# Reading the interface between a minibinder and ribosomal protein bS6

The surface this binder covers is a face of β-sheet and its bordering loops, where aromatic and aliphatic side chains lie among charged ones. It belongs to bS6, a small ribosomal subunit protein from a Deltaproteobacteria bacterium. The 66-residue binder meets it mainly through its second and third helices.

Target sequence: MLRDYESMVLVTPDLDPEGAKGVIEEIRELVGSAGGEVVRVEEWGLRDLAYPIRKKTRAYYFVLYFRAPGDFVREYERALELKEPVLRYLTIRLEKGIPEPQGEETCSTSTG

Starting binder: QKFPSREEAEKILKEYFKKYGIEVDFNDKEQLKELAKNLSELRSNLSKEQYIFFKIYVFHFYMELQ

In silico complex, binder last:
């Protein structure tokens, strides 16, 4: 049975944007190998960290929304621990489904 | 842009979640993980910038409890 997950993944600033996206593609393949699927990736860009991690003060922030078997999450996290470019991650299970993208759907009146 | 202090960020999050009747012990990893889930479920009620800010704060609070 597939479950919905959200996983925030911080990638080292030492990579260029294409390199950072390459790390995400590896994670997509990992999820696919377990019979799951990455439904969406939100790229929040290169942003400051609240405190230094491995002497880095910034990181690429990615949020992955994916479906996977419920018992896969431990293997997913173990695999992320082995990826040198991944600084930190936090994975949660979504009980109300993967949220729809918001705020950028149209040329709304909320932007000038 | 600089992050607020932990105490300031806790206050901001507490004030926001108070209107949804959600209280969180910021020294409890399980409650912080639940807060991250609640944020995801309330995403439609937040602007994109608010959502990003709140998720990043909760993420760092969770990591600090190790």
């Amino acid at each position: 049975m597939l479950r919905d997950y959200e996983s925030m993944v911080l990638v080292t600033p030492d990579l260029d944007p294409e390199g950072a996206k390459g790390v995400i593609e590896e994670i997509r393949e990992l999820v696919g190998s377990a019979g799951g699927e990455v439904v969406r990736v939100e790229e929040w860009g290169l942003r400051d960290l609240a405190y230094p991690i491995r002497k880095k003060t910034r990181a690429y922030y990615f949020v992955l929304y994916f479906r996977a078997p419920g018992d896969f999450v431990r293997e997913y996290e173990r695999a992320l621990e082995l990826k040198e470019p991944v600084l930190r991650y936090l994975t949660i299970r979504l009980e109300k489904g993967i949220p729809e993208p918001q705020g950028e759907e149209t040329c709304s009146t909320s932007t000038g | 842009q600089k992050f607020p202090s932990r105490e300031e960020a806790e206050k901001i999050l507490k004030e926001y979640f108070k209107k949804y009747g959600i209280e969180v012990d910021f020294n409890d990893k399980e409650q912080l993980k639940e807060l991250a889930k609640n944020l995801s479920e309330l995403r439609s009620n937040l602007s994109k910038e608010q959502y990003i800010f709140f998720k990043i704060y909760v993420f760092h609070f969770y990591m600090e409890l190790q």

All structures and binding changes here come from a computational model, and none is measured. Each trial makes one or two substitutions in the parent sequence, the best design so far, and is compared with it.

## 1. R43L/Y51P

Does R43L/Y51P leave the binder's predicted affinity intact?

Result: No, predicted affinity drops sharply, and the model cannot place the binder reliably. In the parent sequence, binder R43 forms a salt bridge with target E42 and a hydrogen bond with Y65. Binder Y51 hydrogen-bonds to target E6 and rests against W44. Leucine cannot supply those polar bonds, and proline may distort helix 3, so either substitution could be responsible.

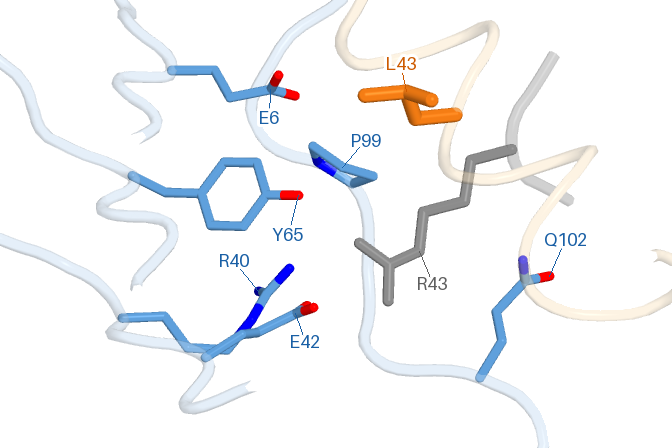
R43L overlaid on the earlier pose, with the old side chain gray, the new one orange and target residues, including E42 and Y65, blue. Throughout, dashed lines are the polar contacts of just the one model drawn; a bond that most other predictions lack is treated as absent in the text.

## 2. F3L/F54Y

Does modelled binding survive F3L/F54Y?

Result: Yes, it is predicted to stay about level. At binder loop position 3, leucine covers target D48, L49 and A50 as phenylalanine does, suggesting that a ring is optional. Position 54 in helix 3 has no lasting hold on the target with either residue. The parent sequence stays.

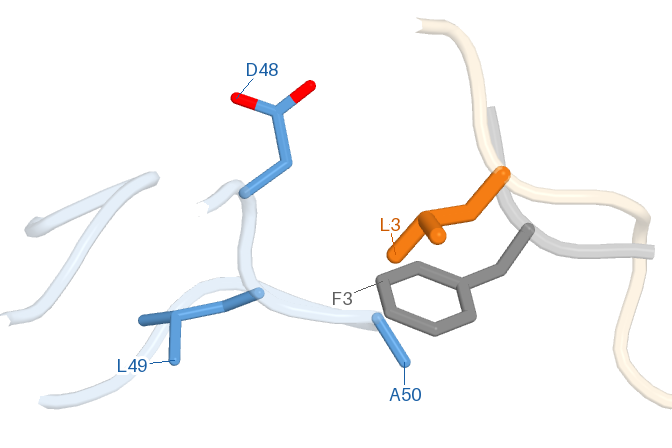
F3L beside target D48, L49 and A50.

## 3. K29P/A36M

Could K29P/A36M boost predicted binding?

Result: Yes, the model favors it, and both substitutions carry forward. In helix 2, binder A36 only grazes target I92, whereas the longer methionine reaches L90. Filling space over this hydrophobic patch is a plausible benefit. Position 29 stays clear of the target, though an indirect effect of proline cannot be excluded. Binder E41 also gains a salt bridge with target K96.

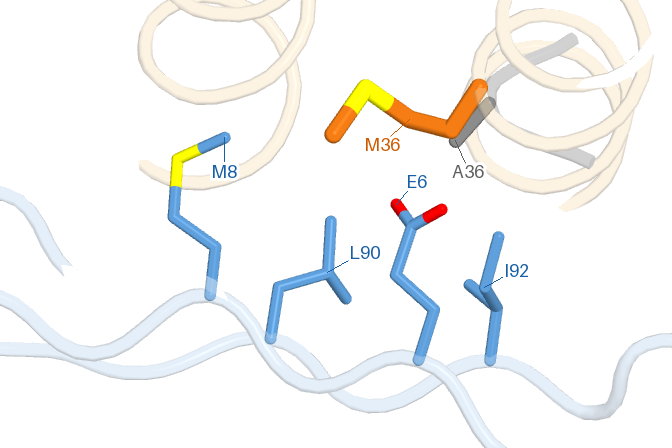
A36M with target E6, M8, L90 and I92.

## 4. K48E

Can I make K48E without losing predicted binding?

Result: Yes, binding is expected to improve, and this becomes the parent sequence. Binder K48 in helix 3 just brushes target Q102, while glutamate lies against it and hydrogen-bonds to its backbone. That bond may outweigh both the new proximity to negative target E42 and the loss of binder E41's salt bridge.

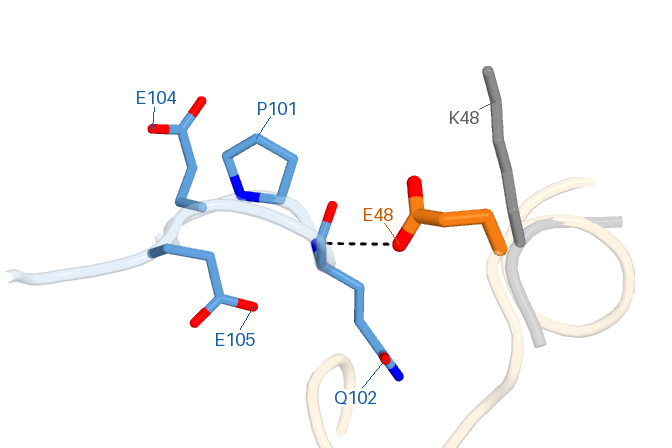
K48E with target P101, Q102, E104 and E105.

## 5. K33S/F59K

Does K33S/F59K preserve the computed affinity?

Result: No, computed affinity falls steeply, with no dependable binding pose. In the parent sequence, binder F59 in helix 3 nestles among target M8, L10, R88, Y89 and L90, while K33 in helix 2 lies across L90 and I92. Putting lysine into a largely nonpolar pocket beside an arginine is probably costly, but the shorter serine may also contribute.

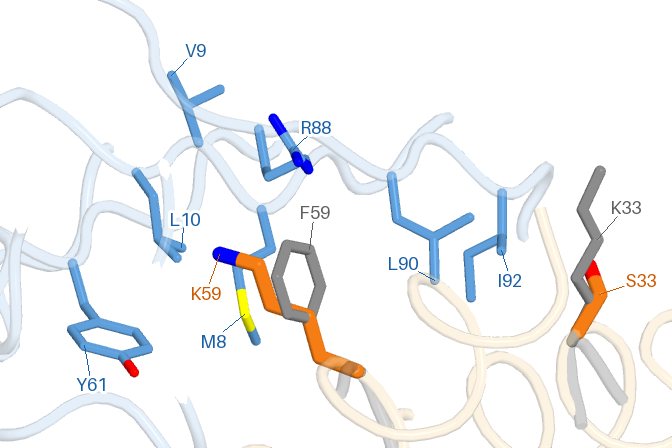
K33S/F59K overlaid on the earlier pose, with target M8, L10, R88, L90 and I92.

## 6. L46Y/I52W

Does predicted binding come through L46Y/I52W intact?

Result: No, it weakens greatly in the model. Binder loop position 46 loses its backbone hydrogen bond to target Q102. In helix 3, I52 touches target W44, and tryptophan adds R47. Meanwhile, binder R43 loses its salt bridge with target E42. The bulkier rings may shift the fit, though their separate effects are unknown.

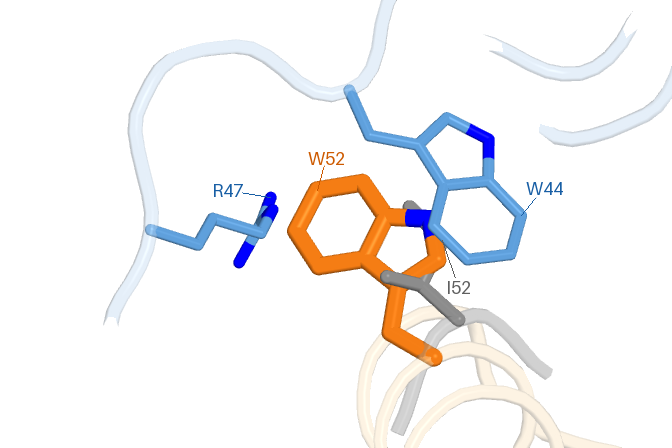
I52W beside target W44 and R47.

## 7. R43F

Could R43F strengthen modelled binding?

Result: No, a large reduction is predicted. Binder R43 pairs with target E42 and contacts P101 and Q102, but phenylalanine manages only a glancing touch on Q102. Binder S40 also loses its hydrogen bond to target E6. This lone substitution suggests that the site needs arginine's charge or reach, which would also fit trial 1.

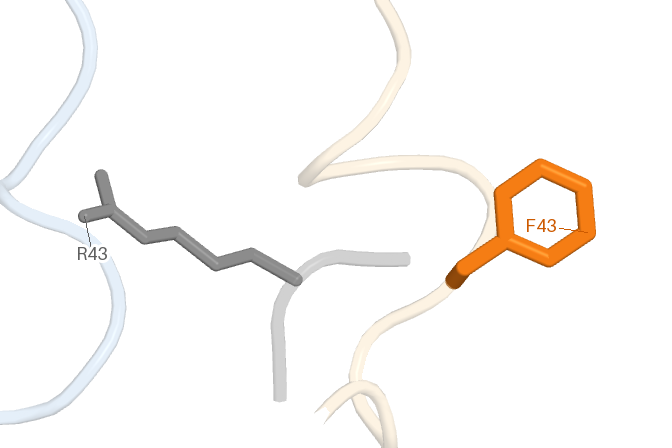
R43F with the old binder overlaid on the new pose, where no target residue is near enough to draw.

## 8. Q1R/M63I

Can I introduce Q1R/M63I without a predicted penalty?

Result: Yes, binding is expected to hold steady. The binder's first residue gives up a marginal contact with target D48. In helix 3, isoleucine leans on target R88 just as M63 does. Little changes at the interface, and the parent sequence stays.

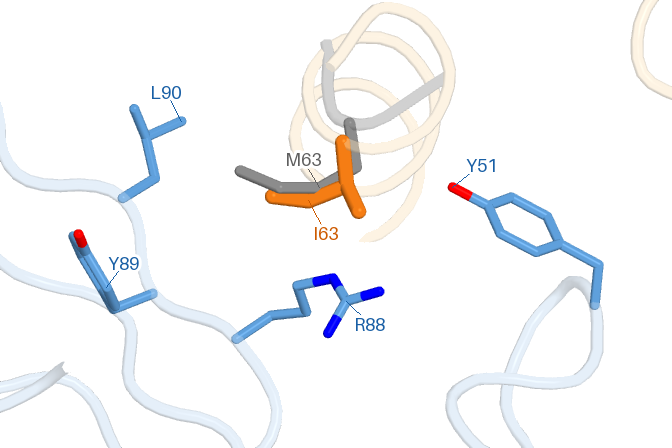
M63I with target Y51, R88, Y89 and L90.

## 9. F3M/F59I

Does F3M/F59I leave predicted affinity intact?

Result: No, predicted affinity drops. Binder M3 keeps target A50 but lets go of D48 and L49. Binder I59 retains target M8, Y89 and L90 but no longer reaches L10 or R88. Both replacements are hydrophobic, so poorer shape matching is a likely cause, at either site or both.

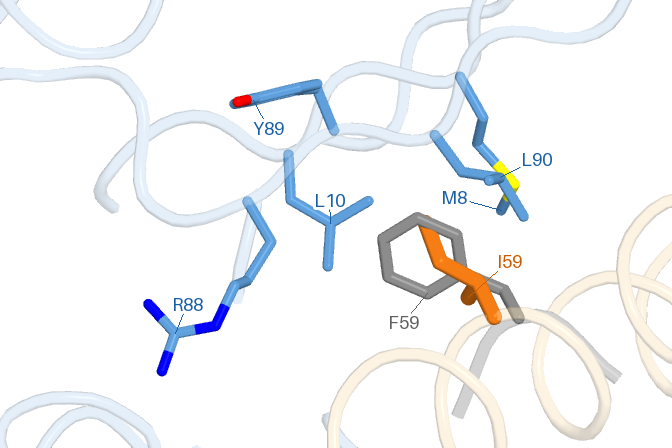
F59I with target M8, L10, R88, Y89 and L90.

## 10. S40T/M63N

Does computed binding survive S40T/M63N?

Result: Yes, it improves in the model, and both substitutions join the parent sequence. In helix 2, threonine preserves serine's hydrogen bond to target E6 and adds contact with P99, plausibly through its extra methyl group. Binder N63 still meets target R88. Binder E41 regains its salt bridge with target K96, while a few contacts elsewhere disappear. Neither substitution can take sole credit.

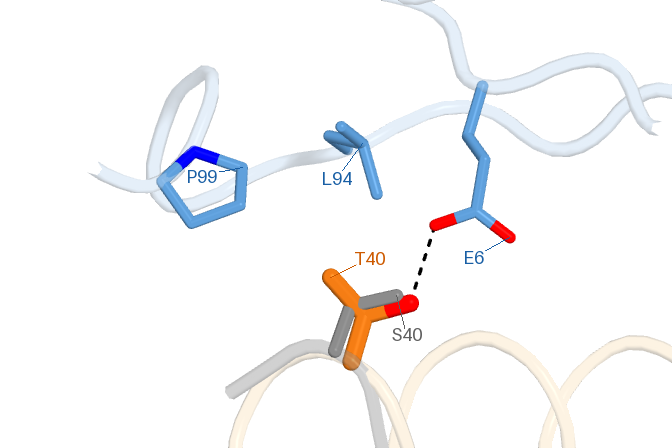
S40T with target E6, L94 and P99.

## 11. H60N/Y62M

Could H60N/Y62M raise predicted affinity?

Result: No, the model predicts far weaker binding. Binder H60 in helix 3 fits against target L49, A50 and Y51, with hydrogen bonds to Y51 and Y61. Asparagine keeps only the A50 contact. Binder M62 touches target L90 as tyrosine does. The visible damage centers on position 60, but both changed together.

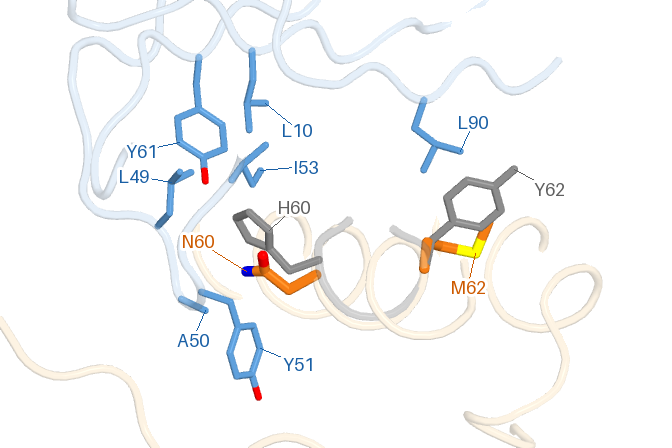
H60N/Y62M with target L49, A50, Y51, Y61 and L90.

## 12. K37R

Can I use K37R without sacrificing modelled binding?

Result: Yes, predicted binding is essentially unchanged. Binder K37 in helix 2 forms a salt bridge with target E95. Arginine instead rests against E95 and hydrogen-bonds to the backbone of R93, apparently an even trade. The parent sequence keeps lysine.

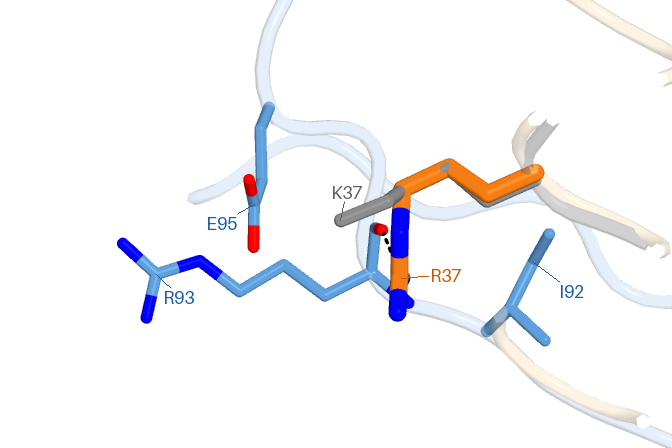
K37R with target I92, R93 and E95.

## 13. M36F/I56R

Does M36F/I56R maintain the expected affinity?

Result: Yes, computed affinity is about the same. Binder F36 adds target E6 and M8 to methionine's contacts with L90 and I92. In helix 3, R56 keeps isoleucine's contacts with target W44 and Y61 and bonds to the D48 backbone, but sits against positively charged R47. Gains and repulsion may cancel, and neither substitution is kept.

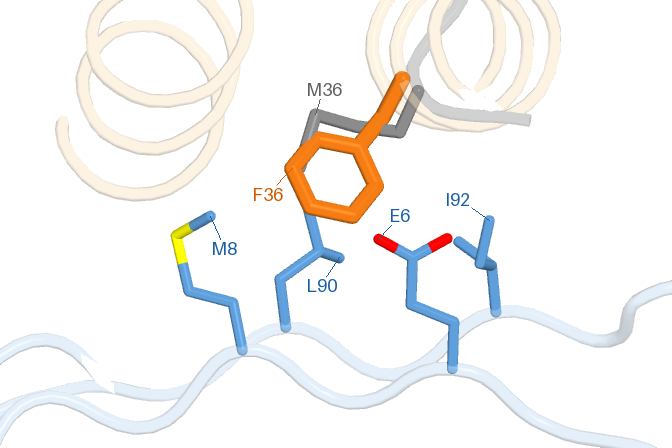
M36F with target E6, M8, L90 and I92.

## 14. H60N

Does predicted binding withstand H60N alone?

Result: No, it weakens in the model. Binder N60 touches only target Y51, losing histidine's hydrogen bonds. Asparagine is polar too, but seems unable to match the ring's reach and shape. The loss is milder than in trial 11, suggesting that Y62M adds to the damage there.

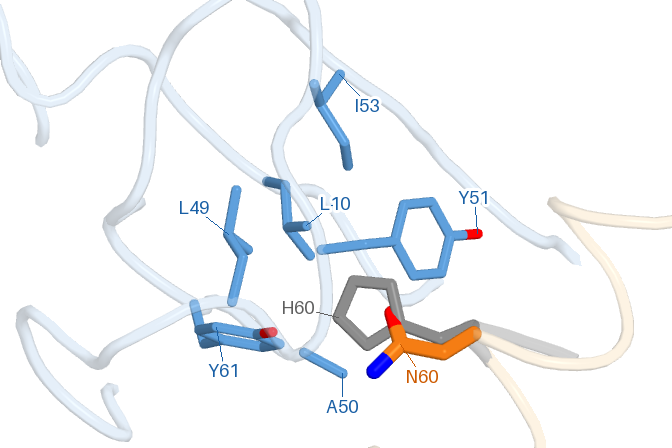
H60N with target L49, A50, Y51 and Y61.

## 15. K18S/K37R

Could K18S/K37R boost computed binding?

Result: No, it is predicted to stay level, and the parent sequence stands. Binder position 18 in helix 1 makes no persistent target contact before or after. R37 repeats its exchange of the target E95 salt bridge for a bond to the R93 backbone.

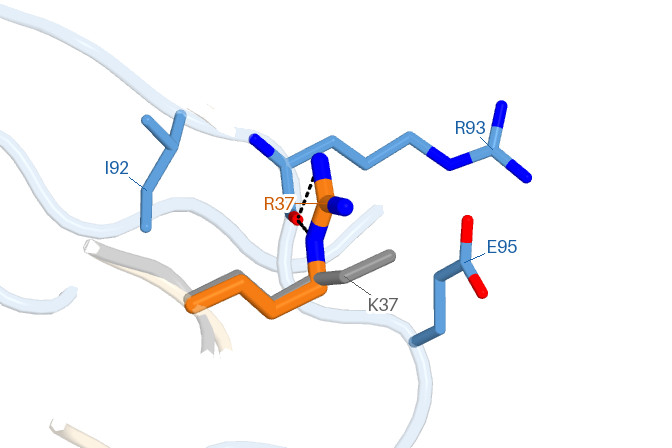
K37R with target R93, E95 and neighboring I92.

## 16. S44K

Can I swap in S44K without losing predicted binding?

Result: Yes, binding is expected to remain similar. At this helix 2 position, serine and lysine both merely skim target Q102. The added length and charge find no partner, and the substitution is not kept.

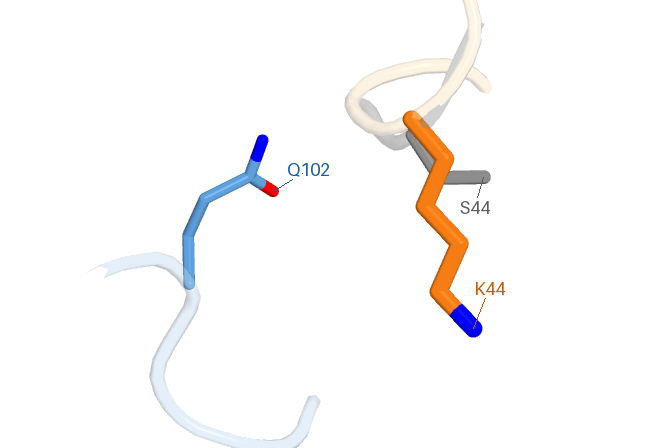
S44K beside target Q102.

## What this target wants

The best design comes from trial 10 and carries K29P/A36M/S40T/K48E/M63N. Its modelled interface is confident, and its predicted binding is far better than at the start.

Final binder: QKFPSREEAEKILKEYFKKYGIEVDFNDPEQLKELMKNLTELRSNLSEEQYIFFKIYVFHFYNELQ

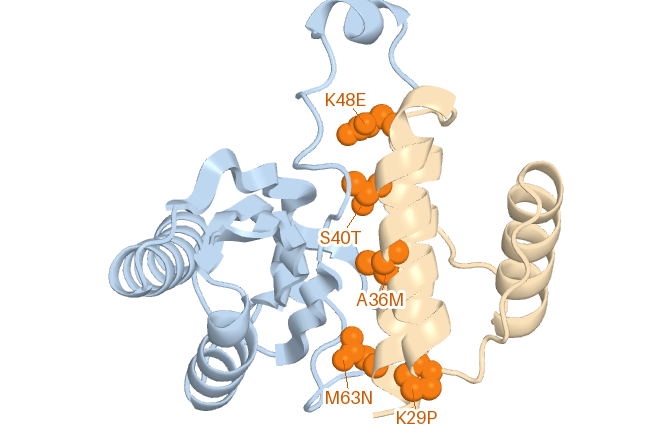
The final complex, with the target pale blue, the binder pale orange and side chains that differ from the start as orange spheres.

On binder helix 3, the predictions favor phenylalanine at 59 for the pocket around target M8, L10 and L90, and histidine at 60 for the L49–Y51 loop and Y61. Binder Y62 also covers target L90. Binder Y51, I52, K55 and I56 gather around target W44, with K55 pairing with E6, and glutamate is preferred to lysine at binder position 48.

On helix 2, they favor arginine at 43 facing target E42 and either lysine or arginine at 37 near E95. The improved designs also carry a large hydrophobic residue at 36 over target L90 and I92, and threonine at 40 between E6 and P99, though each arrived with a second substitution.

The predictions argue most directly against phenylalanine at binder position 43 and asparagine at 60. Paired substitutions also warn against lysine or isoleucine at 59, proline at 51, methionine at 62, and bulky rings at 46 and 52.